# Mutating a nanobody against the toxin RelE

The target was the addiction module toxin RelE from the DPANN group, possibly a single domain of it.

Target sequence: MRVRDKIYEIKFDEVILNQLANVDGGIKKILSKMFDRIENKGPKAGKMIDSKLFIYGMKNKRPPIRLYFKHLKNSKEIWLFEYEMKTSEKKQKRTIGRIKDKIFRLFKLKS

Starting nanobody, numbered sequentially along the chain: QVQLQESGGGLVQPGGSLRLSCAASGTGLSLFWMGWYRQAPGKERELVASINSAGSTSYAESVEGRFTISRDNVKNTLYLQMNSLKPEDTAMYYCRDKLTQSWGQGTQVTVSS

Predicted starting complex, target first:
């Protein structure tokens, strides 16, 4: 592949920064590959979870990892929130709920 | 939590070579998403080379074919081999852990006749 600059800029939430500080090497390797894809593809790296807030989920099967991010509309900026080892739909819904609450605090207060 | 220390900079003639090292320490260290950056006086810091989780590398056009990024996960050290150095390569060089967004202190490379 020819050298090209990454298309999207990734900004990391304090939650995922704390997770990365304590993650084991195997999981960190998988996450960095996922980050590479997000830098290159932006929202196309994941599947849309919420169309109003532009929240996307990206997953790995073995081990089961879910990574959550937001695309800031009309920009090349991605905000990474957190990952989790997926165990249930109930846990995933709680995680997405927390992310939505954070987005309302961080972005909606300025509108 | 990740601490990075660059070394290996110095004064070199055009056409010369230098090898920069970045010693990494701290909790949860893996060196999976790393990069070398540089900043010349009066300019913004720019990406020079990166290495991803699979060991694949990428380079800025200005250094491709001349610089090589590599890592040693046993020694927790990132390297930048710089060959065919030019005066425009003069800058402070920094390593970065892109996962934790940690920066090193920098090492000066000066290419002058």
């Amino acid at each position: 592949m020819r050298v090209r600059d990454k298309i999207y800029e990734i900004k990391f939430d304090e939650v995922i920064l704390n997770q990365l500080a304590n993650v084991d090497g195997g999981i960190k390797k998988i996450l960095s590959k996922m980050f590479d894809r997000i830098e290159n593809k932006g929202p196309k790296a994941g599947k849309m979870i919420d169309s109003k807030l532009f929240i996307y989920g990206m997953k790995n099967k073995r081990p089961p990892i879910r990574l959550y991010f937001k695309h800031l509309k009309n920009s090349k900026e991605i905000w990474l929130f957190e990952y989790e080892m997926k165990t249930s739909e109930k846990k995933q819904k709680r995680t997405i709920g927390r992310i939505k609450d954070k987005i309302f605090r961080l972005f909606k207060l300025k509108s | 939590q990740v601490q990075l220390q660059e070394s290996g900079g110095g004064l070199v003639q055009p056409g010369g070579s230098l090898r920069l090292s970045c010693a990494a320490s701290g909790t949860g260290l893996s060196l999976f998403w790393m990069g070398w950056y540089r900043q010349a006086p009066g300019k913004e810091r720019e990406l020079v080379a990166s290495i991803n989780s699979a060991g694949s590398t990428s380079y800025a056009e200005s250094v491709e074919g001349r610089f090589t990024i590599s890592r040693d996960n046993v020694k927790n050290t990132l390297y930048l081999q710089m060959n065919s150095l030019k005066p425009e390569d003069t800058a402070m060089y920094y390593c970065r852990d892109k996962l934790t967004q940690s920066w090193g202190q920098g090492t000066q490379v000066t290419v002058s006749s």

All structures, and every judgment that binding rose, fell or held steady, were computed rather than measured.

## 1. G28M+K98I

The prediction for G28M+K98I was that binding went down relative to the starting nanobody. The mutant put methionine in place of a flexible CDR1 glycine and removed a positive charge from CDR3. Neither nanobody could be placed reliably on the target, so no contact explained the loss. The starting sequence remained the current lead.

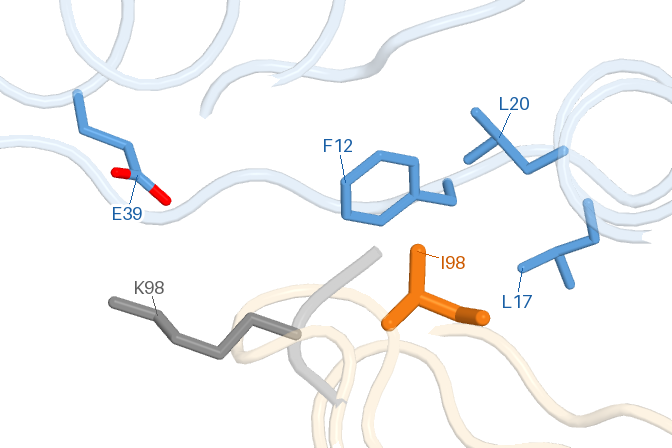
K98I with target F12, L17, L20 and E39, showing the old side chain in gray, the new one in orange and target residues in blue. Here and below, any dashes link polar atoms that lie close in one sampled model; the text counts only contacts that most of the models share.

## 2. W33H+S53Y

Carrying W33H+S53Y, the nanobody was predicted to bind more weakly than the current lead. The CDR1 tryptophan became a smaller, more polar ring, while a CDR2 serine became a bulky aromatic. With the binding mode still uncertain, neither mutation could be singled out, and both were dropped.

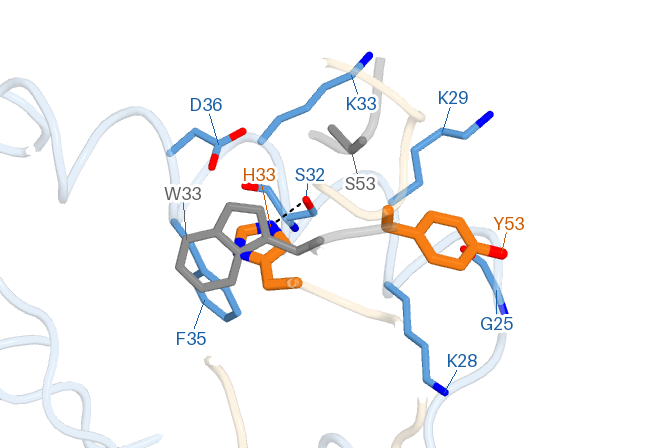
W33H+S53Y with target residues including K28, S32, F35 and D36.

## 3. S53E+D97T

Mutant S53E+D97T showed a loss in computed affinity. It added a negative charge to CDR2 and took one from the base of CDR3. Glutamate might seem a natural partner for such a lysine-rich target, but no dependable pose emerged to support that pairing. The current lead stood.

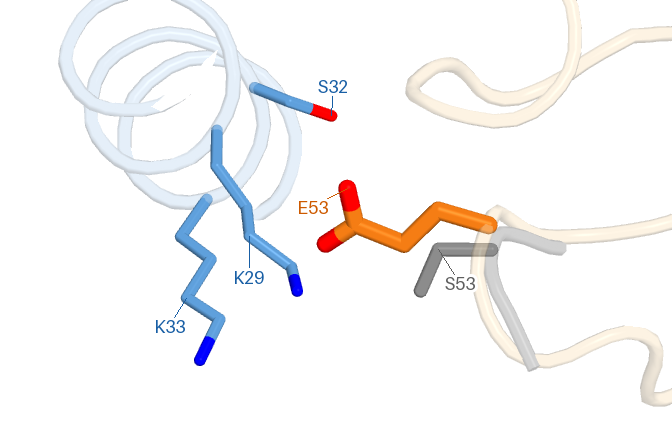
S53E with target K29, S32 and K33, the old binder laid onto the new pose.

## 4. G28K+F32Y

The nanobody was changed by G28K+F32Y, and modelled binding was impaired. Both mutations made CDR1 more polar, one by adding a charge and the other a ring hydroxyl. The complex remained too ill-defined to say why this hurt, and neither was kept.

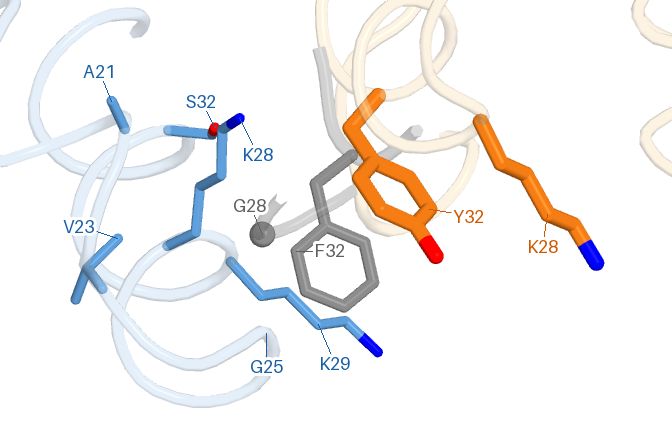
G28K+F32Y with target residues including A21, K28, K29 and S32.

## 5. L99K+Q101N

The predicted interaction of L99K+Q101N lost strength against the current lead. In CDR3, a hydrophobic leucine became a charged lysine and a glutamine was shortened by a methylene. There were again no trustworthy contacts to compare, and the mutant was set aside.

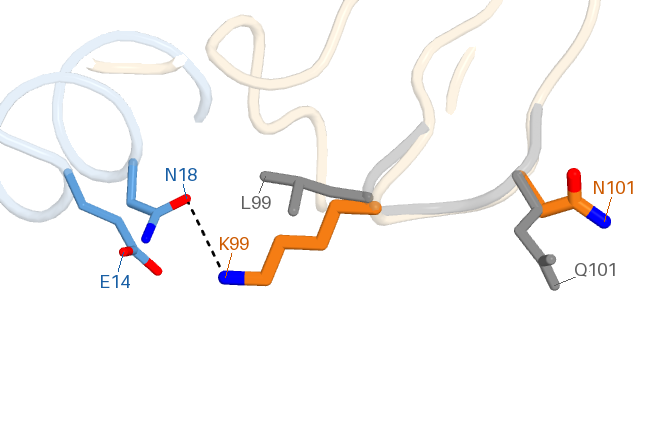
L99K+Q101N with target E14 and N18, the old binder laid onto the new pose.

## 6. L99F+Q101F

For L99F+Q101F, predicted binding was down. The same CDR3 positions now carried aromatic rings, but the added hydrophobic surface did not settle the nanobody onto a definite site. The starting sequence was still the current lead.

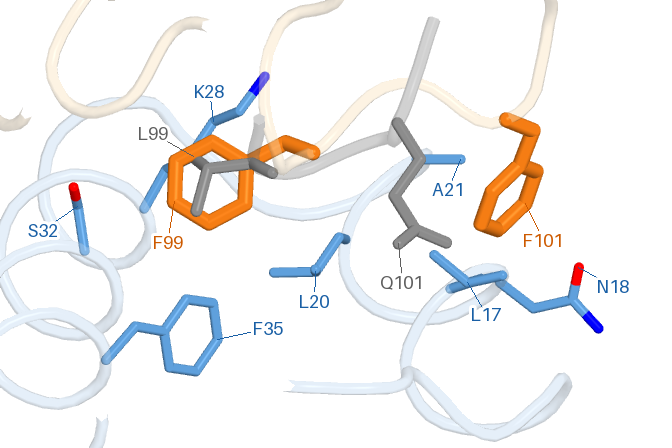
L99F+Q101F with target residues including L17, L20, A21 and F35.

## 7. S58A+Q101N

With S58A+Q101N, the nanobody was expected to be a far stronger binder, and it became the current lead. A credible pose now appeared. A58 in CDR2 rested against target M1, while N101 in CDR3 made no lasting contact with the target.

Losing the serine hydroxyl may have suited the nonpolar methionine. Still, A58 was not tested alone, and an indirect effect of N101 on CDR3 could not be excluded. The new contact hardly accounted for so large a gain.

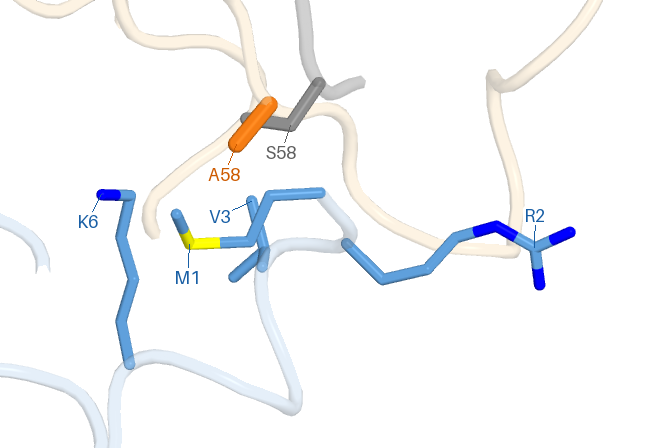
S58A with target M1, R2, V3 and K6.

## 8. A54I+S56L+Y59E

Mutant A54I+S56L+Y59E gave a large loss in predicted affinity and was discarded. All three positions lay in CDR2. In the current lead, A54 nestled against K29 and K33 on a target helix, S56 only grazed target D36, and the main chain of Y59 hydrogen-bonded to that of target V3.

The mutant had no reliable pose. Isoleucine may have been too large for the space beside the helix, though leucine near an aspartate, or the new charge at 59, could also have contributed.

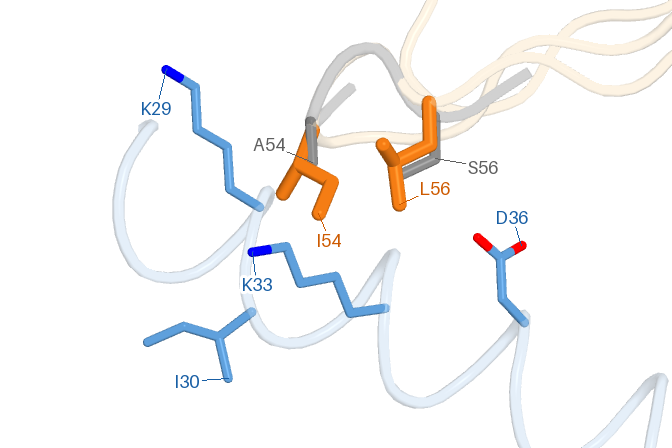
A54I+S56L with target K29, I30, K33 and D36, the mutant laid onto the earlier design's pose.

## 9. S53Q+L99Y

After S53Q+L99Y, modelled binding was severely impaired, so the current lead stayed. Binder S53 had hydrogen-bonded to the backbone of target K28, and binder L99 had sat in a hydrophobic patch formed by target F12, L17 and L20.

The mutant no longer docked convincingly. Tyrosine plausibly brought too much bulk, along with a hydroxyl that is costly to bury, but its effect could not be separated from that of the glutamine.

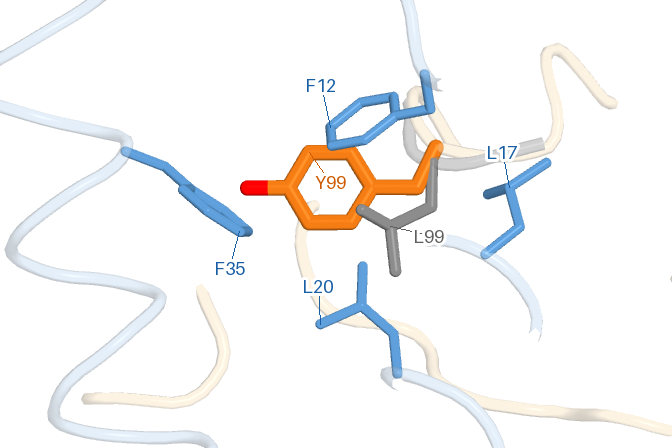
L99Y with target F12, L17, L20 and F35.

## 10. A54W+A58Y+Y59M

The computed interaction of A54W+A58Y+Y59M was far weaker than that of the current lead, and the mutant was dropped. Large rings replaced the alanines that had touched target K29 and K33 (from position 54) and M1 (from position 58). Methionine could in principle have kept the backbone bond from 59 to target V3, but the pose as a whole became uncertain. As with mutant 8, crowding along CDR2 was a reasonable suspicion.

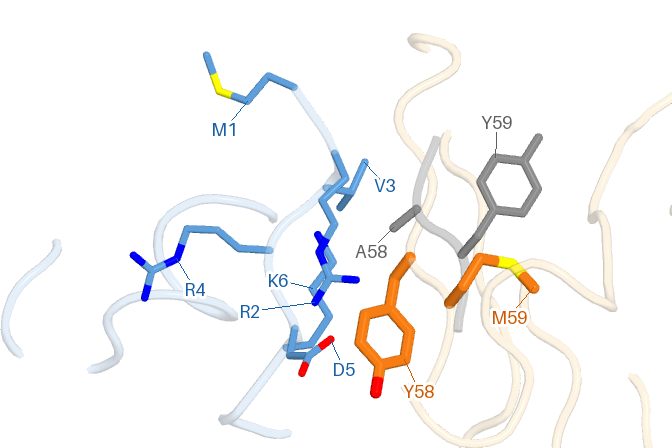
A58Y+Y59M with the target's N-terminal residues, M1 through K6.

## 11. S30G+S53A+K98R

For S30G+S53A+K98R, predicted binding was sharply up, making this the current lead. In CDR1, S30 had only brushed target K28, and G30 made no persistent contact. A53 gave up the serine's hydrogen bond and instead lay against target K28. R98 kept the lysine's salt bridge to target E39, as well as its proximity to the like-charged K6. Nearby, binder L29 gained contacts with target L20 and A21.

Glycine may have let CDR1 settle against this hydrophobic surface, and arginine's broad guanidinium group may have paired better with the glutamate. With all three made together, none could claim the gain.

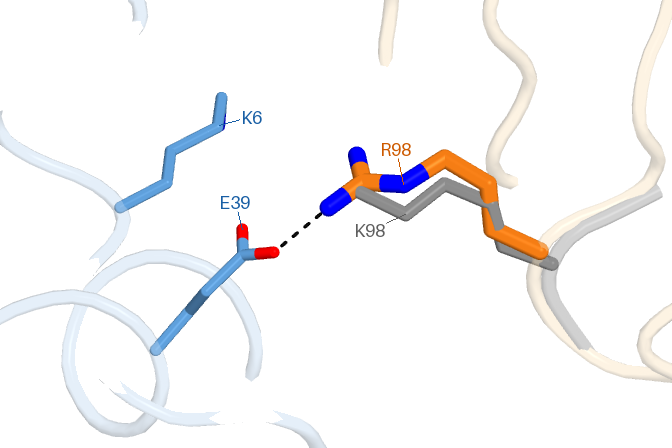
K98R with target K6 and E39.

## 12. W33F+L99I

Carrying W33F+L99I, the nanobody was predicted to bind about as well as the current lead, which was retained. W33 had spanned target I10, F12, F35 and E39 and hydrogen-bonded to D36. The smaller F33, lacking the indole NH, kept only F35 and E39. I99 reached target F12, L20 and F35 just as leucine had.

Binder F32 also lost touch with target F35, while binder A53 picked up K29. The contacts did not explain why these losses cost so little, but the tryptophan's hydrogen bond appeared dispensable here.

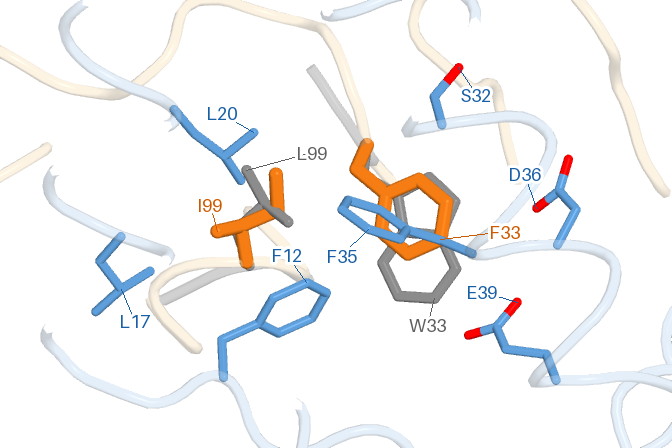
W33F+L99I with target residues including F12, L20, F35, D36 and E39.

## 13. L29F+S50R+L99V

Mutant L29F+S50R+L99V lost computed affinity and was not kept. F29 added target L17 to the leucine's L20 and A21 contacts, and its backbone hydrogen-bonded to target K28. In CDR2, S50 had scarcely met target K6, whereas R50 formed salt bridges with D36 and E39.

Against this, the shorter V99 held only target F12, losing L20 and F35. Binder A54 lost its backbone hydrogen bond to target S32, and A58 left target R2. Underfilling the hydrophobic patch, or displacing CDR2 with a long arginine, may have outweighed the new salt bridges.

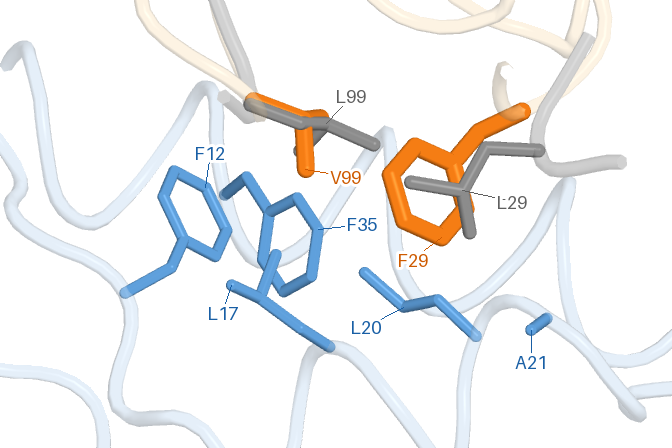
L29F+L99V with target F12, L17, L20, A21 and F35.

## 14. L29I+A58S+R98K

Changing the nanobody by L29I+A58S+R98K impaired predicted binding, leaving the current lead in place. I29 made the same contacts as F29 in the previous mutant. S58 touched target M1 and V3 where alanine had touched R2, and K98 kept the E39 salt bridge while staying clear of target K6.

Little of this looked harmful, although binder A54 again lost its backbone bond to target S32. The reversions at 58 and 98 each undid part of an earlier gain, which hinted that alanine or arginine mattered without showing which.

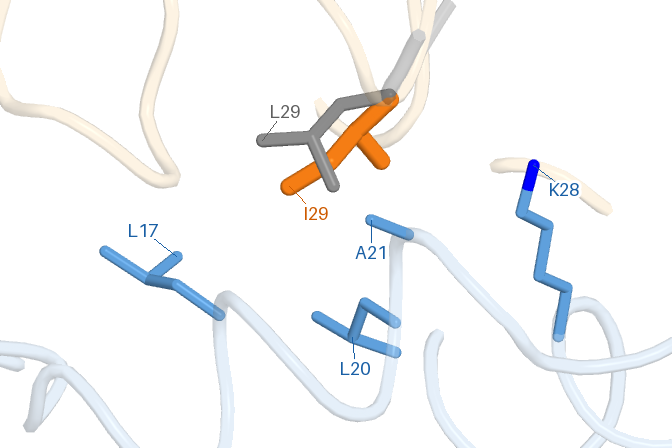
L29I with target L17, L20, A21 and K28.

## 15. G28P+R98E

The modelled interaction of G28P+R98E weakened against the current lead, and both mutations were dropped. Neither glycine nor proline at 28 held a stable contact. Reversing the charge at 98 removed the salt bridge to target E39, leaving glutamate only skimming target F12.

Binder W33 lost target F35 and its hydrogen bond to D36, and binder F32 lost S32, despite new contacts elsewhere with target V3, K6 and L17. An acid near target E39 was probably unfavorable, though proline could also have distorted CDR1.

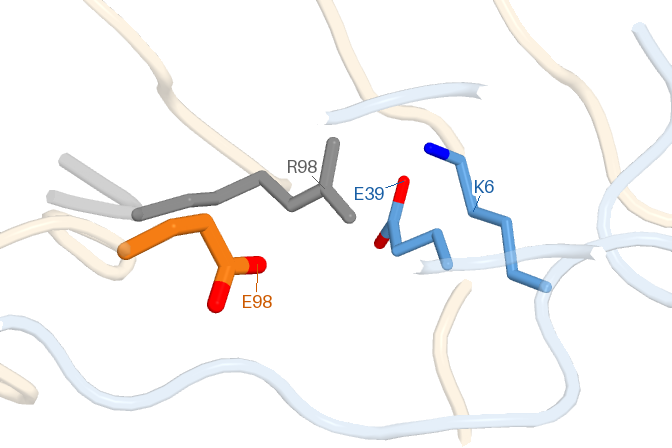
R98E with target K6 and E39.

## 16. L29F+S50T

For L29F+S50T, predicted binding was up, and the mutant became the current lead. F29 lay against target L20 and hydrogen-bonded through its backbone to K28, though the leucine's contact with A21 was gone. T50, a methyl group larger than serine, turned a glancing contact with target K6 into real packing. Binder W33 also closed onto target D36, and L99 regained L17.

F29 had also been present in the weaker mutant 13, so its companions evidently mattered. Here leucine remained at 99, and threonine may have filled a small gap without displacing CDR2. Neither mutation was tested alone.

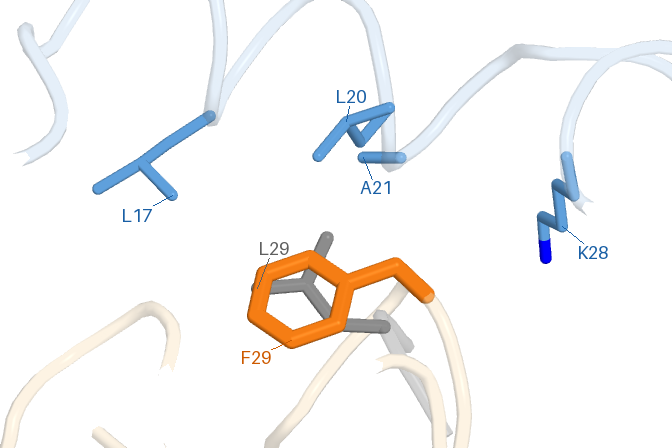
L29F with target L17, L20, A21 and K28.

## 17. G28T+A53Q

With G28T+A53Q, the nanobody was expected to bind much like the current lead, which was kept. T28 firmed up the glycine's marginal contact with target A21. Q53 preserved the alanine's contact with target K28 and its backbone bond to S32, and also reached K29.

The extra contacts brought no clear benefit. Glutamine's acceptance here did suggest that tyrosine at 99 had been the greater problem in mutant 9, although the backgrounds differed.

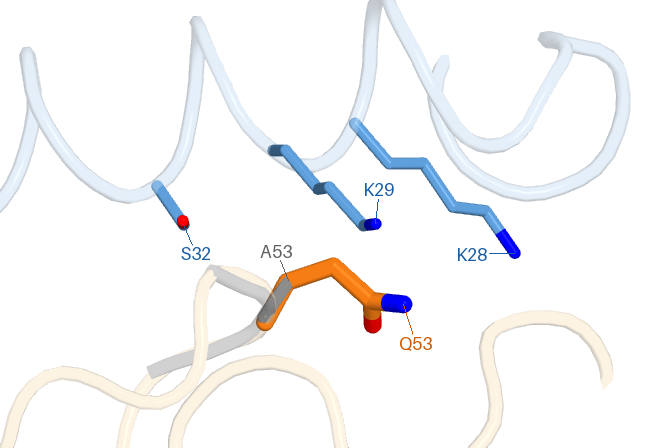
A53Q with target K28, K29 and S32.

## What RelE wants from a binder

The best design was mutant 16, which carried L29F+S30G+S50T+S53A+S58A+K98R+Q101N. It had a confidently modelled interface and was predicted to bind far better than the starting nanobody.

Final sequence: QVQLQESGGGLVQPGGSLRLSCAASGTGFGLFWMGWYRQAPGKERELVATINAAGSTAYAESVEGRFTISRDNVKNTLYLQMNSLKPEDTAMYYCRDRLTNSWGQGTQVTVSS

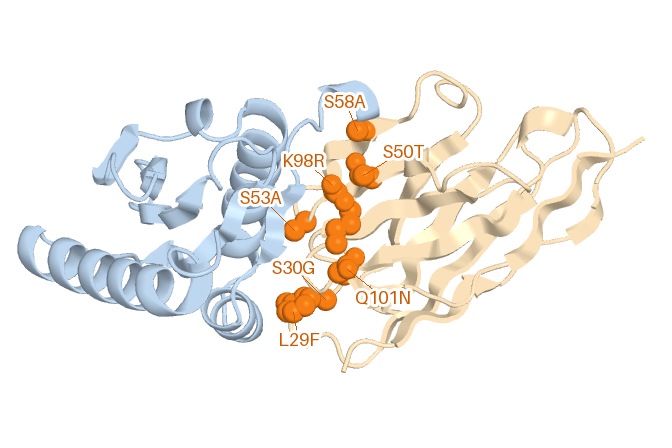
The whole final complex, with the target in pale blue, the binder in pale orange and side chains that differ from the start as orange spheres.

The predictions favored hydrophobic side chains over the target's I10, F12, L17, L20, L31 and F35, a surface covered by binder F29, F32, W33 and L99. Position 99 suited leucine or isoleucine, while mutants with valine, lysine or an aromatic there fared worse. Position 33 accepted either tryptophan or phenylalanine. At the polar edge, the predictions favored a positive charge at 98 to pair with target E39, with arginine in the best design.

CDR2 appeared to need a close fit. Binder N52 hydrogen-bonded to target D36, the backbones of A53 and A54 to S32, and the backbone of Y59 to M1 and V3. Framework L47 and E64 met target V3 and R2, respectively. Small side chains were favored at 50, 54 and 58, whereas 53 had room for glutamine.

Since mutations always came in groups, these preferences remain inferences. The predictions argued against bulk at 54 and 58, an acid at 98, and new salt bridges gained at the expense of hydrophobic packing.